Designing a nanobody against a YlbF family regulator

The starting design is a 113-residue nanobody modelled on helices of a YlbF family regulator from Verrucomicrobiae. Every structure and binding outcome here is a computer prediction, with nothing measured.

Target sequence: METLSPNSAILEKTRELCTLILQSGEYQENVAKIEAFFADDGAQADYRAFAKLGEDLHHKQQAGEITEDDITGYETKLNEIKSNEVTSNFMNAEEALNSMASQISKQVGKTLELGRLPTPEDLESGGCCGGGSCGGDSC

Starting nanobody: QVQLQESGGGLVQPGGSLRLSCAASGTIIIFTPLGWYRQAPGKERELVASIDRKGRLNYAESVEGRFTISRDNVKNTLYLQMNSLKPEDTAMYYCRDEFLESWGQGTQVTVSS

Modelled complex:
Amino acid sequence: METLSPNSAILEKTRELCTLILQSGEYQENVAKIEAFFADDGAQADYRAFAKLGEDLHHKQQAGEITEDDITGYETKLNEIKSNEVTSNFMNAEEALNSMASQISKQVGKTLELGRLPTPEDLESGGCCGGGSCGGDSC
Amino acid sequence: QVQLQESGGGLVQPGGSLRLSCAASGTIIIFTPLGWYRQAPGKERELVASIDRKGRLNYAESVEGRFTISRDNVKNTLYLQMNSLKPEDTAMYYCRDEFLESWGQGTQVTVSS
């Protein structure tokens, strides 16, 4: 299997794309939010506690032991997490950066699949991202 | 919630190669510190390789140069490429979310002499 030459025009343009990503306000702002979360011990502890609660609920659901109190407790903690600016910013920043990566991957994947540049409609059809299996429109 | 599922283990001859996968669900792994650990029978679980949230790699001395950790953010999957396998590499291999301290179920790697 051959890879693209390091000097190929495709890889040169890909490096230019990565440079634009790094220079974008969306990248810079969201990375700053992620860094703020990892500098905030309280936010990290709250997020870990929320994640542990979710894990415990998953185990209870598998055992058929989940109760209304469990669901209410989870929803209460979720609302507390969403009201914390540092934690909310972290969750939104992760989603935003992942969405950016997915949109770029989808453009490339659709181009290879279709043999032409995708239209906005092609990108909205829910096609697969880069040869992976996709179960819905979120790809 | 975060779930980690390892795969790709198996039986291989010395000098062979395997690629382990750890599929993550319920989380986005792009900035998550992750690691591969192994546990041989009667031994403590030990770190094999890790990748921190900045992408910095760390390897146990016994595997450096032979194993490669990587992640694929599109597939939300952590990998361990294991080359030049030795009988000493025989163990149950686990992936771990280092921030949440969550473990996968493990996949068995057996290198027969």
């Amino acid at each position: 299997m051959e890879t693209l030459s390091p000097n190929s025009a495709i890889l040169e343009k890909t490096r230019e794309l990565c440079t634009l990503i790094l220079q974008s306000g969306e990248y810079q702002e969201n990375v700053a939010k992620i860094e703020a979360f990892f500098a905030d011990d309280g936010a990290q502890a709250d997020y870990r506690a929320f994640a542990k609660l979710g894990e415990d609920l998953h185990h209870k659901q598998q055992a058929g032991e989940i109760t209304e109190d469990d669901i209410t407790g989870y929803e209460t903690k979720l609302n507390e997490i969403k009201s914390n600016e540092v934690t909310s910013n972290f969750m939104n920043a992760e989603e935003a950066l992942n969405s950016m990566a997915s949109q770029i991957s989808k453009q490339v994947g659709k181009t290879l699949e279709l043999g032409r540049l995708p239209t906005p409609e092609d990108l909205e059809s829910g096609g697969c991202c880069g040869g992976g299996s996709c179960g819905g429109d979120s790809c | 919630q975060v779930q980690l599922q390892e795969s790709g283990g198996g039986l291989v001859q010395p000098g062979g190669s395997l690629r382990l996968s750890c599929a993550a669900s319920g989380t986005i792994i792009i900035f998550t510190p992750l690691g591969w650990y192994r546990q041989a029978p009667g031994k403590e679980r030990e770190l094999v390789a890790s990748i921190d949230r900045k992408g910095r790699l760390n390897y146990a001395e016994s595997v450096e140069g032979r194993f490669t950790i990587s992640r694929d953010n599109v597939k939300n999957t952590l990998y361990l490429q294991m080359n030049s396998l030795k009988p000493e590499d025989t163990a149950m291999y686990y992936c771990r979310d280092e921030f949440l301290e969550s473990w996968g179920q493990g996949t068995q790697v057996t290198v027969s002499s």

Numbering runs sequentially along each chain, not by an antibody scheme. The binder's CDR1 lies against target Ile34, Leu97 and Asn98, and its CDR2 forms salt bridges with target Glu35. Its CDR3 sits among target Phe37, Phe38, Gln44, Tyr47, Arg48 and Ala51, while its framework reaches target Gly54 and His58. Each round makes replacements in the parent, the best binder so far, and is compared with it.

1. In CDR2, Arg53 and Lys54 both form salt bridges with target Glu35, and Arg53 also touches target Phe38. What follows from Arg53 to Asn with Lys54 to Asp?

Prediction: The pair is expected to hurt, so the parent stays. The variant cannot be placed reliably. Removing two positive charges and adding a negative one near target Glu35 is a plausible cause.

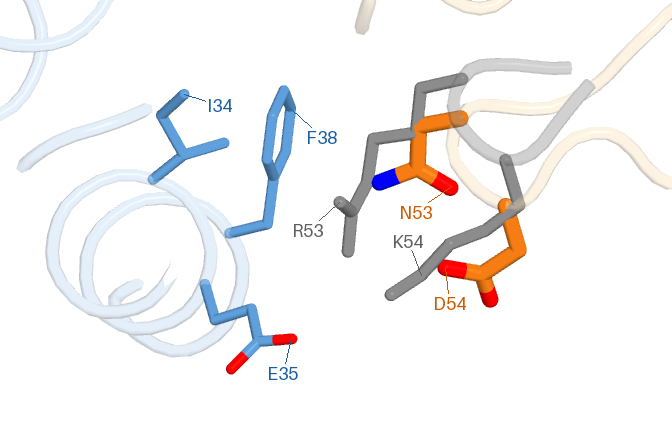
Arg53 to Asn and Lys54 to Asp near target Ile34, Glu35 and Phe38, with old side chains gray, new ones orange and target residues blue. Here and below, any dashes link polar atoms that lie close in one sampled model; the description keeps to bonds found in a majority of the models.

2. Ile28 in CDR1 touches target Asn98. Phe99 in CDR3 contacts target Phe37, Phe38, Gln44, Tyr47 and Arg48, with a backbone hydrogen bond to the last. How do Ile28 to Arg and Phe99 to Leu fare?

Prediction: The modelled interface improves, and both are carried forward. Arg28 still meets target Asn98, while Leu99 keeps the backbone bond and most of the packing. Binder Pro33 now touches target Phe38 and binder Glu101 forms a salt bridge with target Arg48, though the framework's hydrogen bond to target His58 goes. The loops may settle better, but neither replacement can be credited alone.

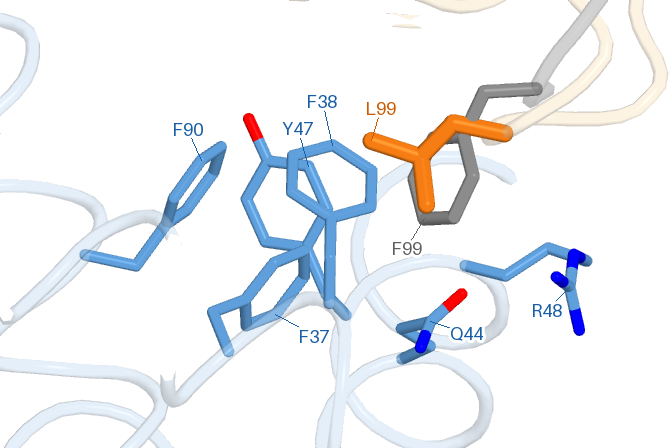
Phe99 to Leu among target Phe37, Phe38, Gln44, Tyr47, Arg48 and Phe90.

3. Arg28 rests against target Asn98, and Leu100 in CDR3 against target Tyr47 and Ala51. What about Arg28 to Asn with Leu100 to Thr?

Prediction: The modelled interface holds about level, and the parent stays. Asn28 hydrogen-bonds to target Asn98 and reaches target Glu94, while Thr100 keeps leucine's partners. Both sites seem to tolerate small polar residues.

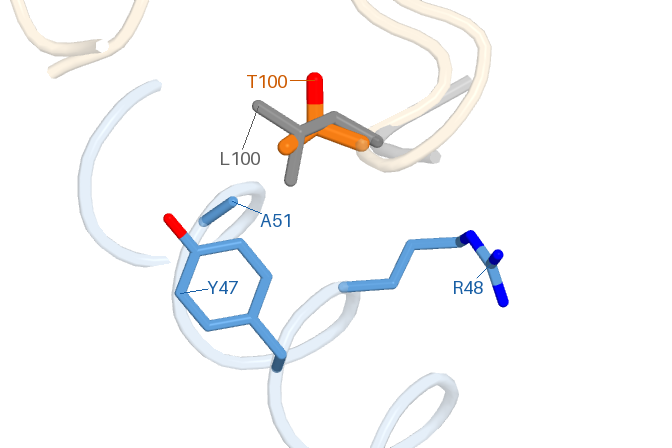
Leu100 to Thr beside target Tyr47, Arg48 and Ala51.

4. Phe31 in CDR1 lies against target Ile34 and Leu97, and Leu100 against target Tyr47 and Ala51. What do Phe31 to Leu and Leu100 to Asp do?

Prediction: This is a large predicted loss, with no dependable placement, and both are dropped. Leucine may cover the hydrophobic patch less well than a ring, and burying part of an aspartate could be costly.

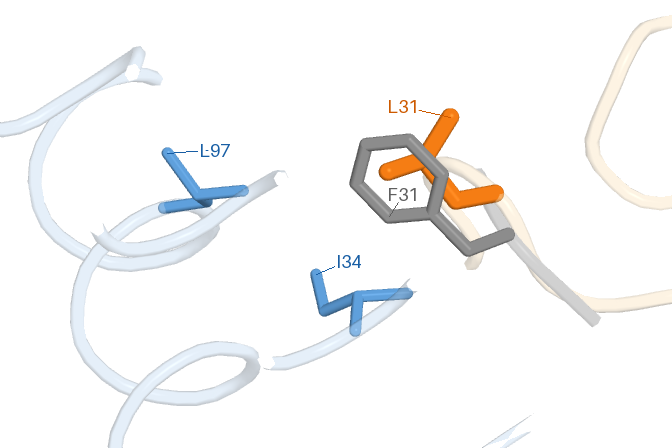
Phe31 to Leu beside target Ile34 and Leu97.

5. With the same starting contacts, what if Phe31 to Leu comes with Leu100 to Phe?

Prediction: The modelled interface deteriorates sharply, its arrangement is uncertain, and the parent stays. Suspicion falls on Leu31, shared with round 4, although both replacements at position 100 could also be harmful.

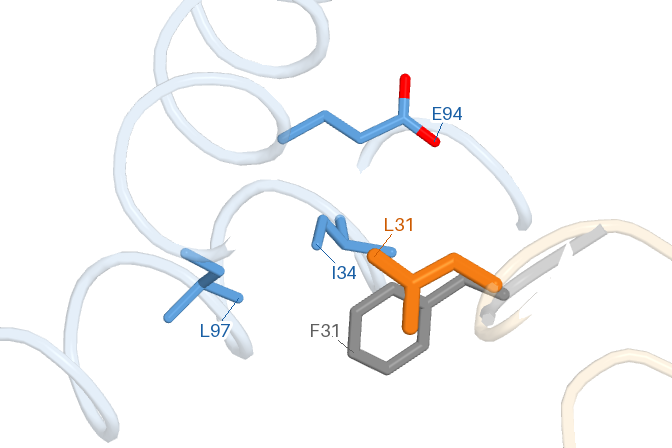
Phe31 to Leu, overlaid on the parent's pose, near target Ile34, Glu94 and Leu97.

6. Leu99 touches target Phe37, Phe38, Gln44 and Tyr47, and its backbone bonds to target Arg48. How does Leu99 to Ile compare?

Prediction: It is expected to hurt and is not kept. Ile99 retains the backbone bond and aromatic neighbours but loses target Gln44. Since the two residues are isomers, branching next to the backbone probably fits less well here.

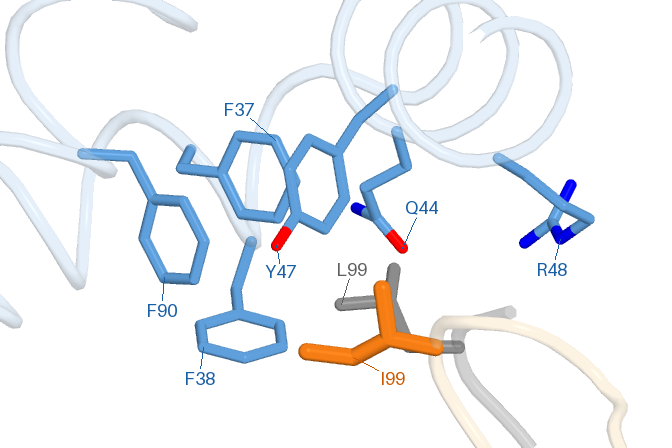
Leu99 to Ile among target Phe37, Phe38, Gln44, Tyr47, Arg48 and Phe90.

7. Thr27 in CDR1 has no consistent contact with the target. What comes of Thr27 to Pro?

Prediction: Little change is expected, so the parent stays. Pro27 makes no lasting contact either, and the loop apparently accepts its rigid backbone.

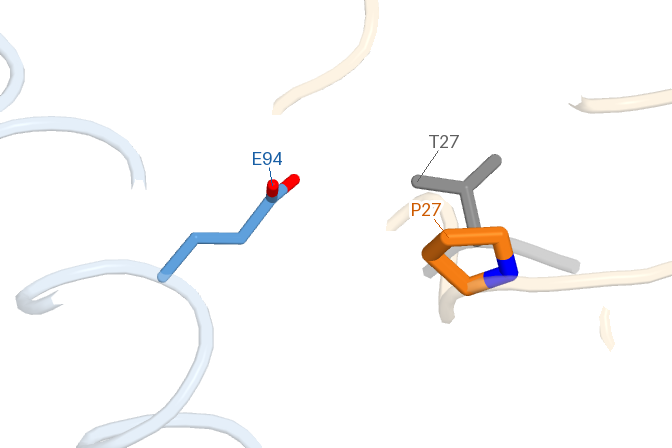
Thr27 to Pro near target Glu94.

8. Ile30 in CDR1 only grazes target Asn98. What is the effect of Ile30 to Met?

Prediction: It is expected to help, and Met30 joins the parent. It brushes target Asn98 and Ala101, and binder Arg28 gains a hydrogen bond to target Asn98. Such light contacts explain little, but a flexible, unbranched chain may let the loop sit better.

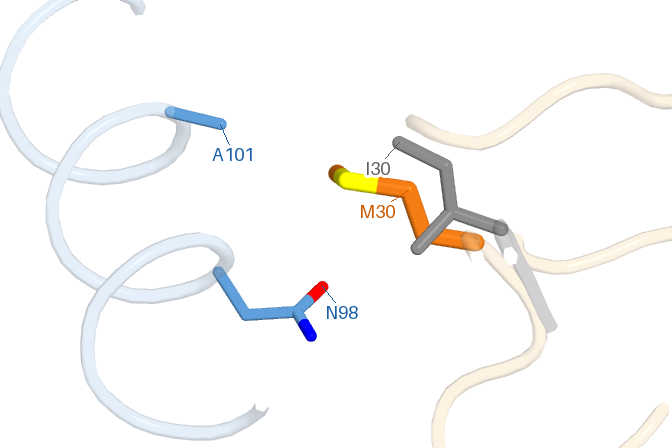
Ile30 to Met beside target Asn98 and Ala101.

9. Leu100 contacts target Tyr47 and Ala51. What happens with Leu100 to Pro?

Prediction: The predicted loss is large, and leucine stays. Pro100 only skims target Tyr47, Arg48 and Ala51. Binder Leu99 loses target Gln44, and binder Arg28 its hydrogen bond. Proline's constrained backbone may distort CDR3 and shift the whole binder.

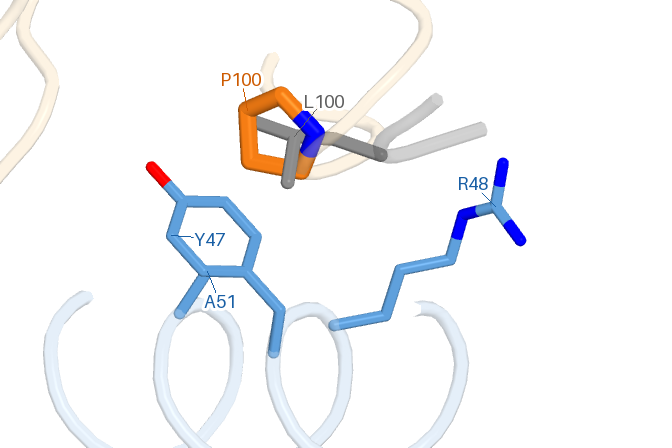
Leu100 to Pro beside target Tyr47, Arg48 and Ala51.

10. Arg28 hydrogen-bonds to target Asn98, and Phe31 touches target Ile34 and Leu97. How do Arg28 to Leu and Phe31 to Tyr fare?

Prediction: They are expected to hurt badly and are discarded. Leu28 meets target Glu94, Glu95 and Asn98 with no hydrogen bond, Tyr31 keeps the ring's partners, and binder Leu99 loses a contact with target Phe90. A hydroxyl in a hydrophobic patch, or leucine among polar residues, could be responsible.

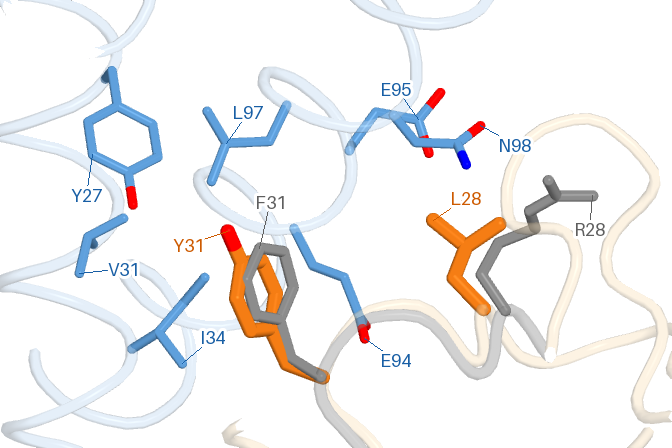
Phe31 to Tyr and Arg28 to Leu near target Ile34, Glu94, Glu95, Leu97 and Asn98.

11. Met30 lightly touches target Asn98 and Ala101, and Lys54 now only grazes target Glu35. What about Met30 to Leu with Lys54 to Leu?

Prediction: The modelled interface deteriorates greatly, so the parent stands. Leu30 presses against target Asn98 and Leu54 against target Glu35. Binder Arg28 loses its hydrogen bond, and CDR3 loses target Phe90 and Ala51. Leucine may be a poor neighbour for glutamate, or may displace CDR1.

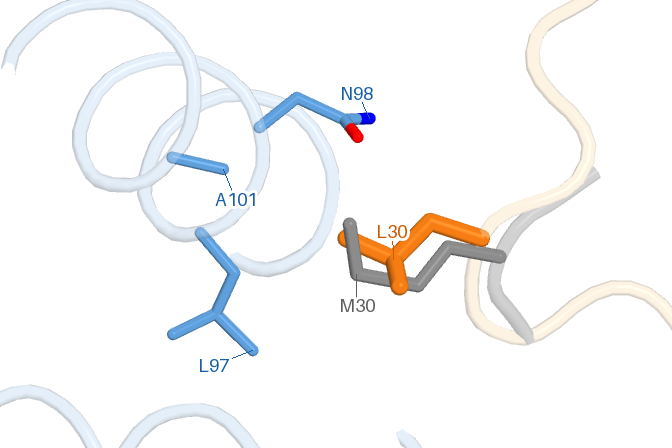
Met30 to Leu beside target Leu97, Asn98 and Ala101.

12. Arg53 forms a salt bridge with target Glu35 and touches target Phe38. Leu99 contacts target Phe37, Phe38, Gln44, Tyr47 and Phe90. What follows from Arg53 to Ile with Leu99 to Ala?

Prediction: A large predicted loss leaves the parent in place. Ile53 keeps both neighbours, but the salt bridge passes to binder Lys54. Ala99 retains only target Phe38 and the backbone bond. Either thinner packing or a poor fit of isoleucine could contribute.

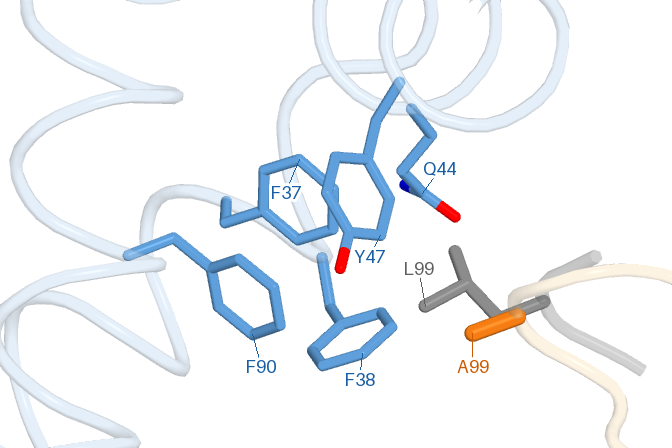
Leu99 to Ala among target Phe37, Phe38, Gln44, Tyr47 and Phe90.

13. From those same contacts, what do Arg53 to His and Leu99 to Gly do?

Prediction: The modelled interface is roughly unchanged, and the parent stays. His53 hydrogen-bonds to target Glu35 and touches target Phe38, while binder Lys54 again supplies the salt bridge. Gly99 keeps only the backbone bond. The contacts do not explain this tolerance, which suggests that lost bulk at 99 cannot alone account for round 12.

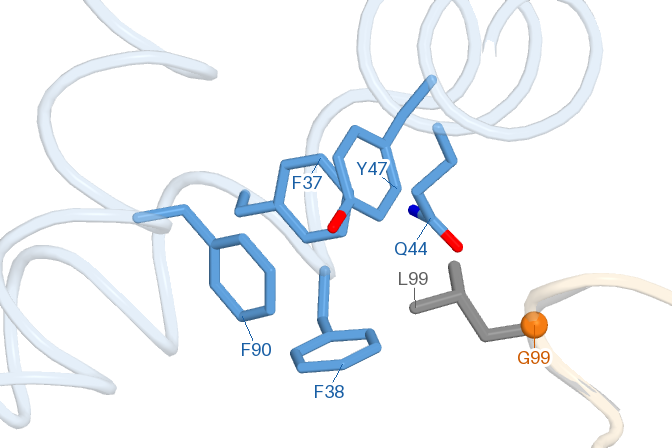
Leu99 to Gly among target Phe37, Phe38, Gln44, Tyr47 and Phe90.

14. Arg53 meets target Glu35 and Phe38, and Leu100 meets target Tyr47 and Ala51. How do Arg53 to Trp and Leu100 to Arg compare?

Prediction: The result is a predicted gain, and both enter the parent. Trp53 gives up the salt bridge but spreads across target Val31, Ile34, Glu35 and Phe38. Arg100 keeps leucine's contacts and hydrogen-bonds to target Tyr47, though binder Arg28 loses its hydrogen bond. The broader hydrophobic cover, the new bond or both may be responsible.

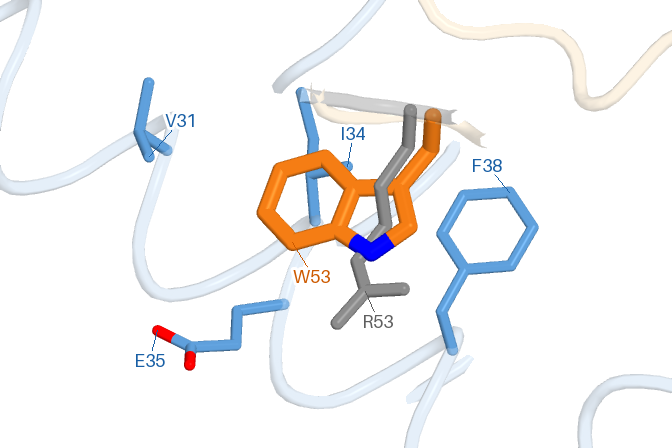
Arg53 to Trp beside target Val31, Ile34, Glu35 and Phe38.

15. Trp53 covers target Val31, Ile34, Glu35 and Phe38, and Arg100 bonds to target Tyr47. What comes of Trp53 to Val with Arg100 to Phe?

Prediction: They are expected to hurt greatly and are not kept. Val53 reaches only target Phe38, and Phe100 touches target Tyr47 and Ala51 without a hydrogen bond. Binder Lys54 regains its salt bridge, apparently too little compensation.

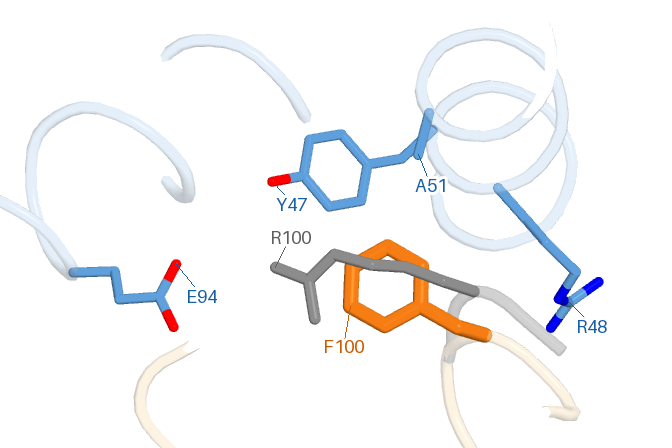
Arg100 to Phe near target Tyr47, Arg48, Ala51 and Glu94.

The best design overall comes from round 14 and carries Arg28, Met30, Trp53, Leu99 and Arg100. Its interface is confidently modelled and predicted to be far better than the starting one.

Final nanobody: QVQLQESGGGLVQPGGSLRLSCAASGTRIMFTPLGWYRQAPGKERELVASIDWKGRLNYAESVEGRFTISRDNVKNTLYLQMNSLKPEDTAMYYCRDELRESWGQGTQVTVSS

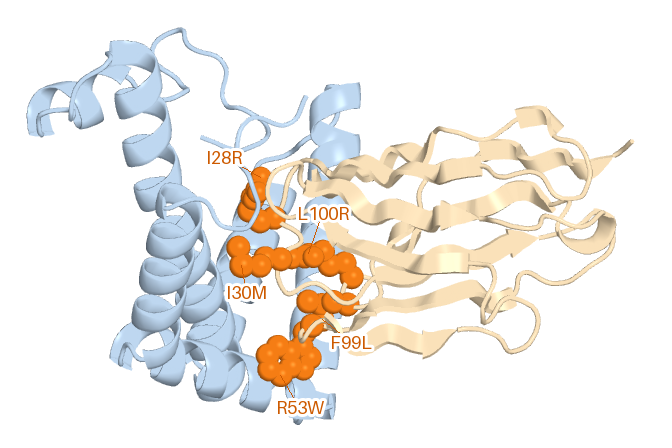
The final complex, with the target pale blue, the binder pale orange and side chains that differ from the start as orange spheres.

The predictions favor a binder that covers this target's hydrophobic helical surface and adds polar contacts around it. That means Phe31 against target Ile34 and Leu97, Pro33 against target Phe38, and a broad ring such as Trp53 across target Val31, Ile34, Glu35 and Phe38. Leu99 suits the target's aromatic cluster, though glycine is tolerated alongside His53, and its backbone bond to target Arg48 persists in every variant with a usable structure.

Around this core, the predictions favor flexible Met30, Arg100 bonded to target Tyr47, Glu101 paired with target Arg48, and Arg28 touching target Asn98 and forming a salt bridge with Asp137 in a target loop.

They argue most directly against binder Ile99 and Pro100. Replacing Phe31, stripping the charge from Lys54, putting Asn, Ile or Val at 53, or putting Asp or Phe at 100 also accompanies predicted losses, but always in pairs that leave the blame uncertain.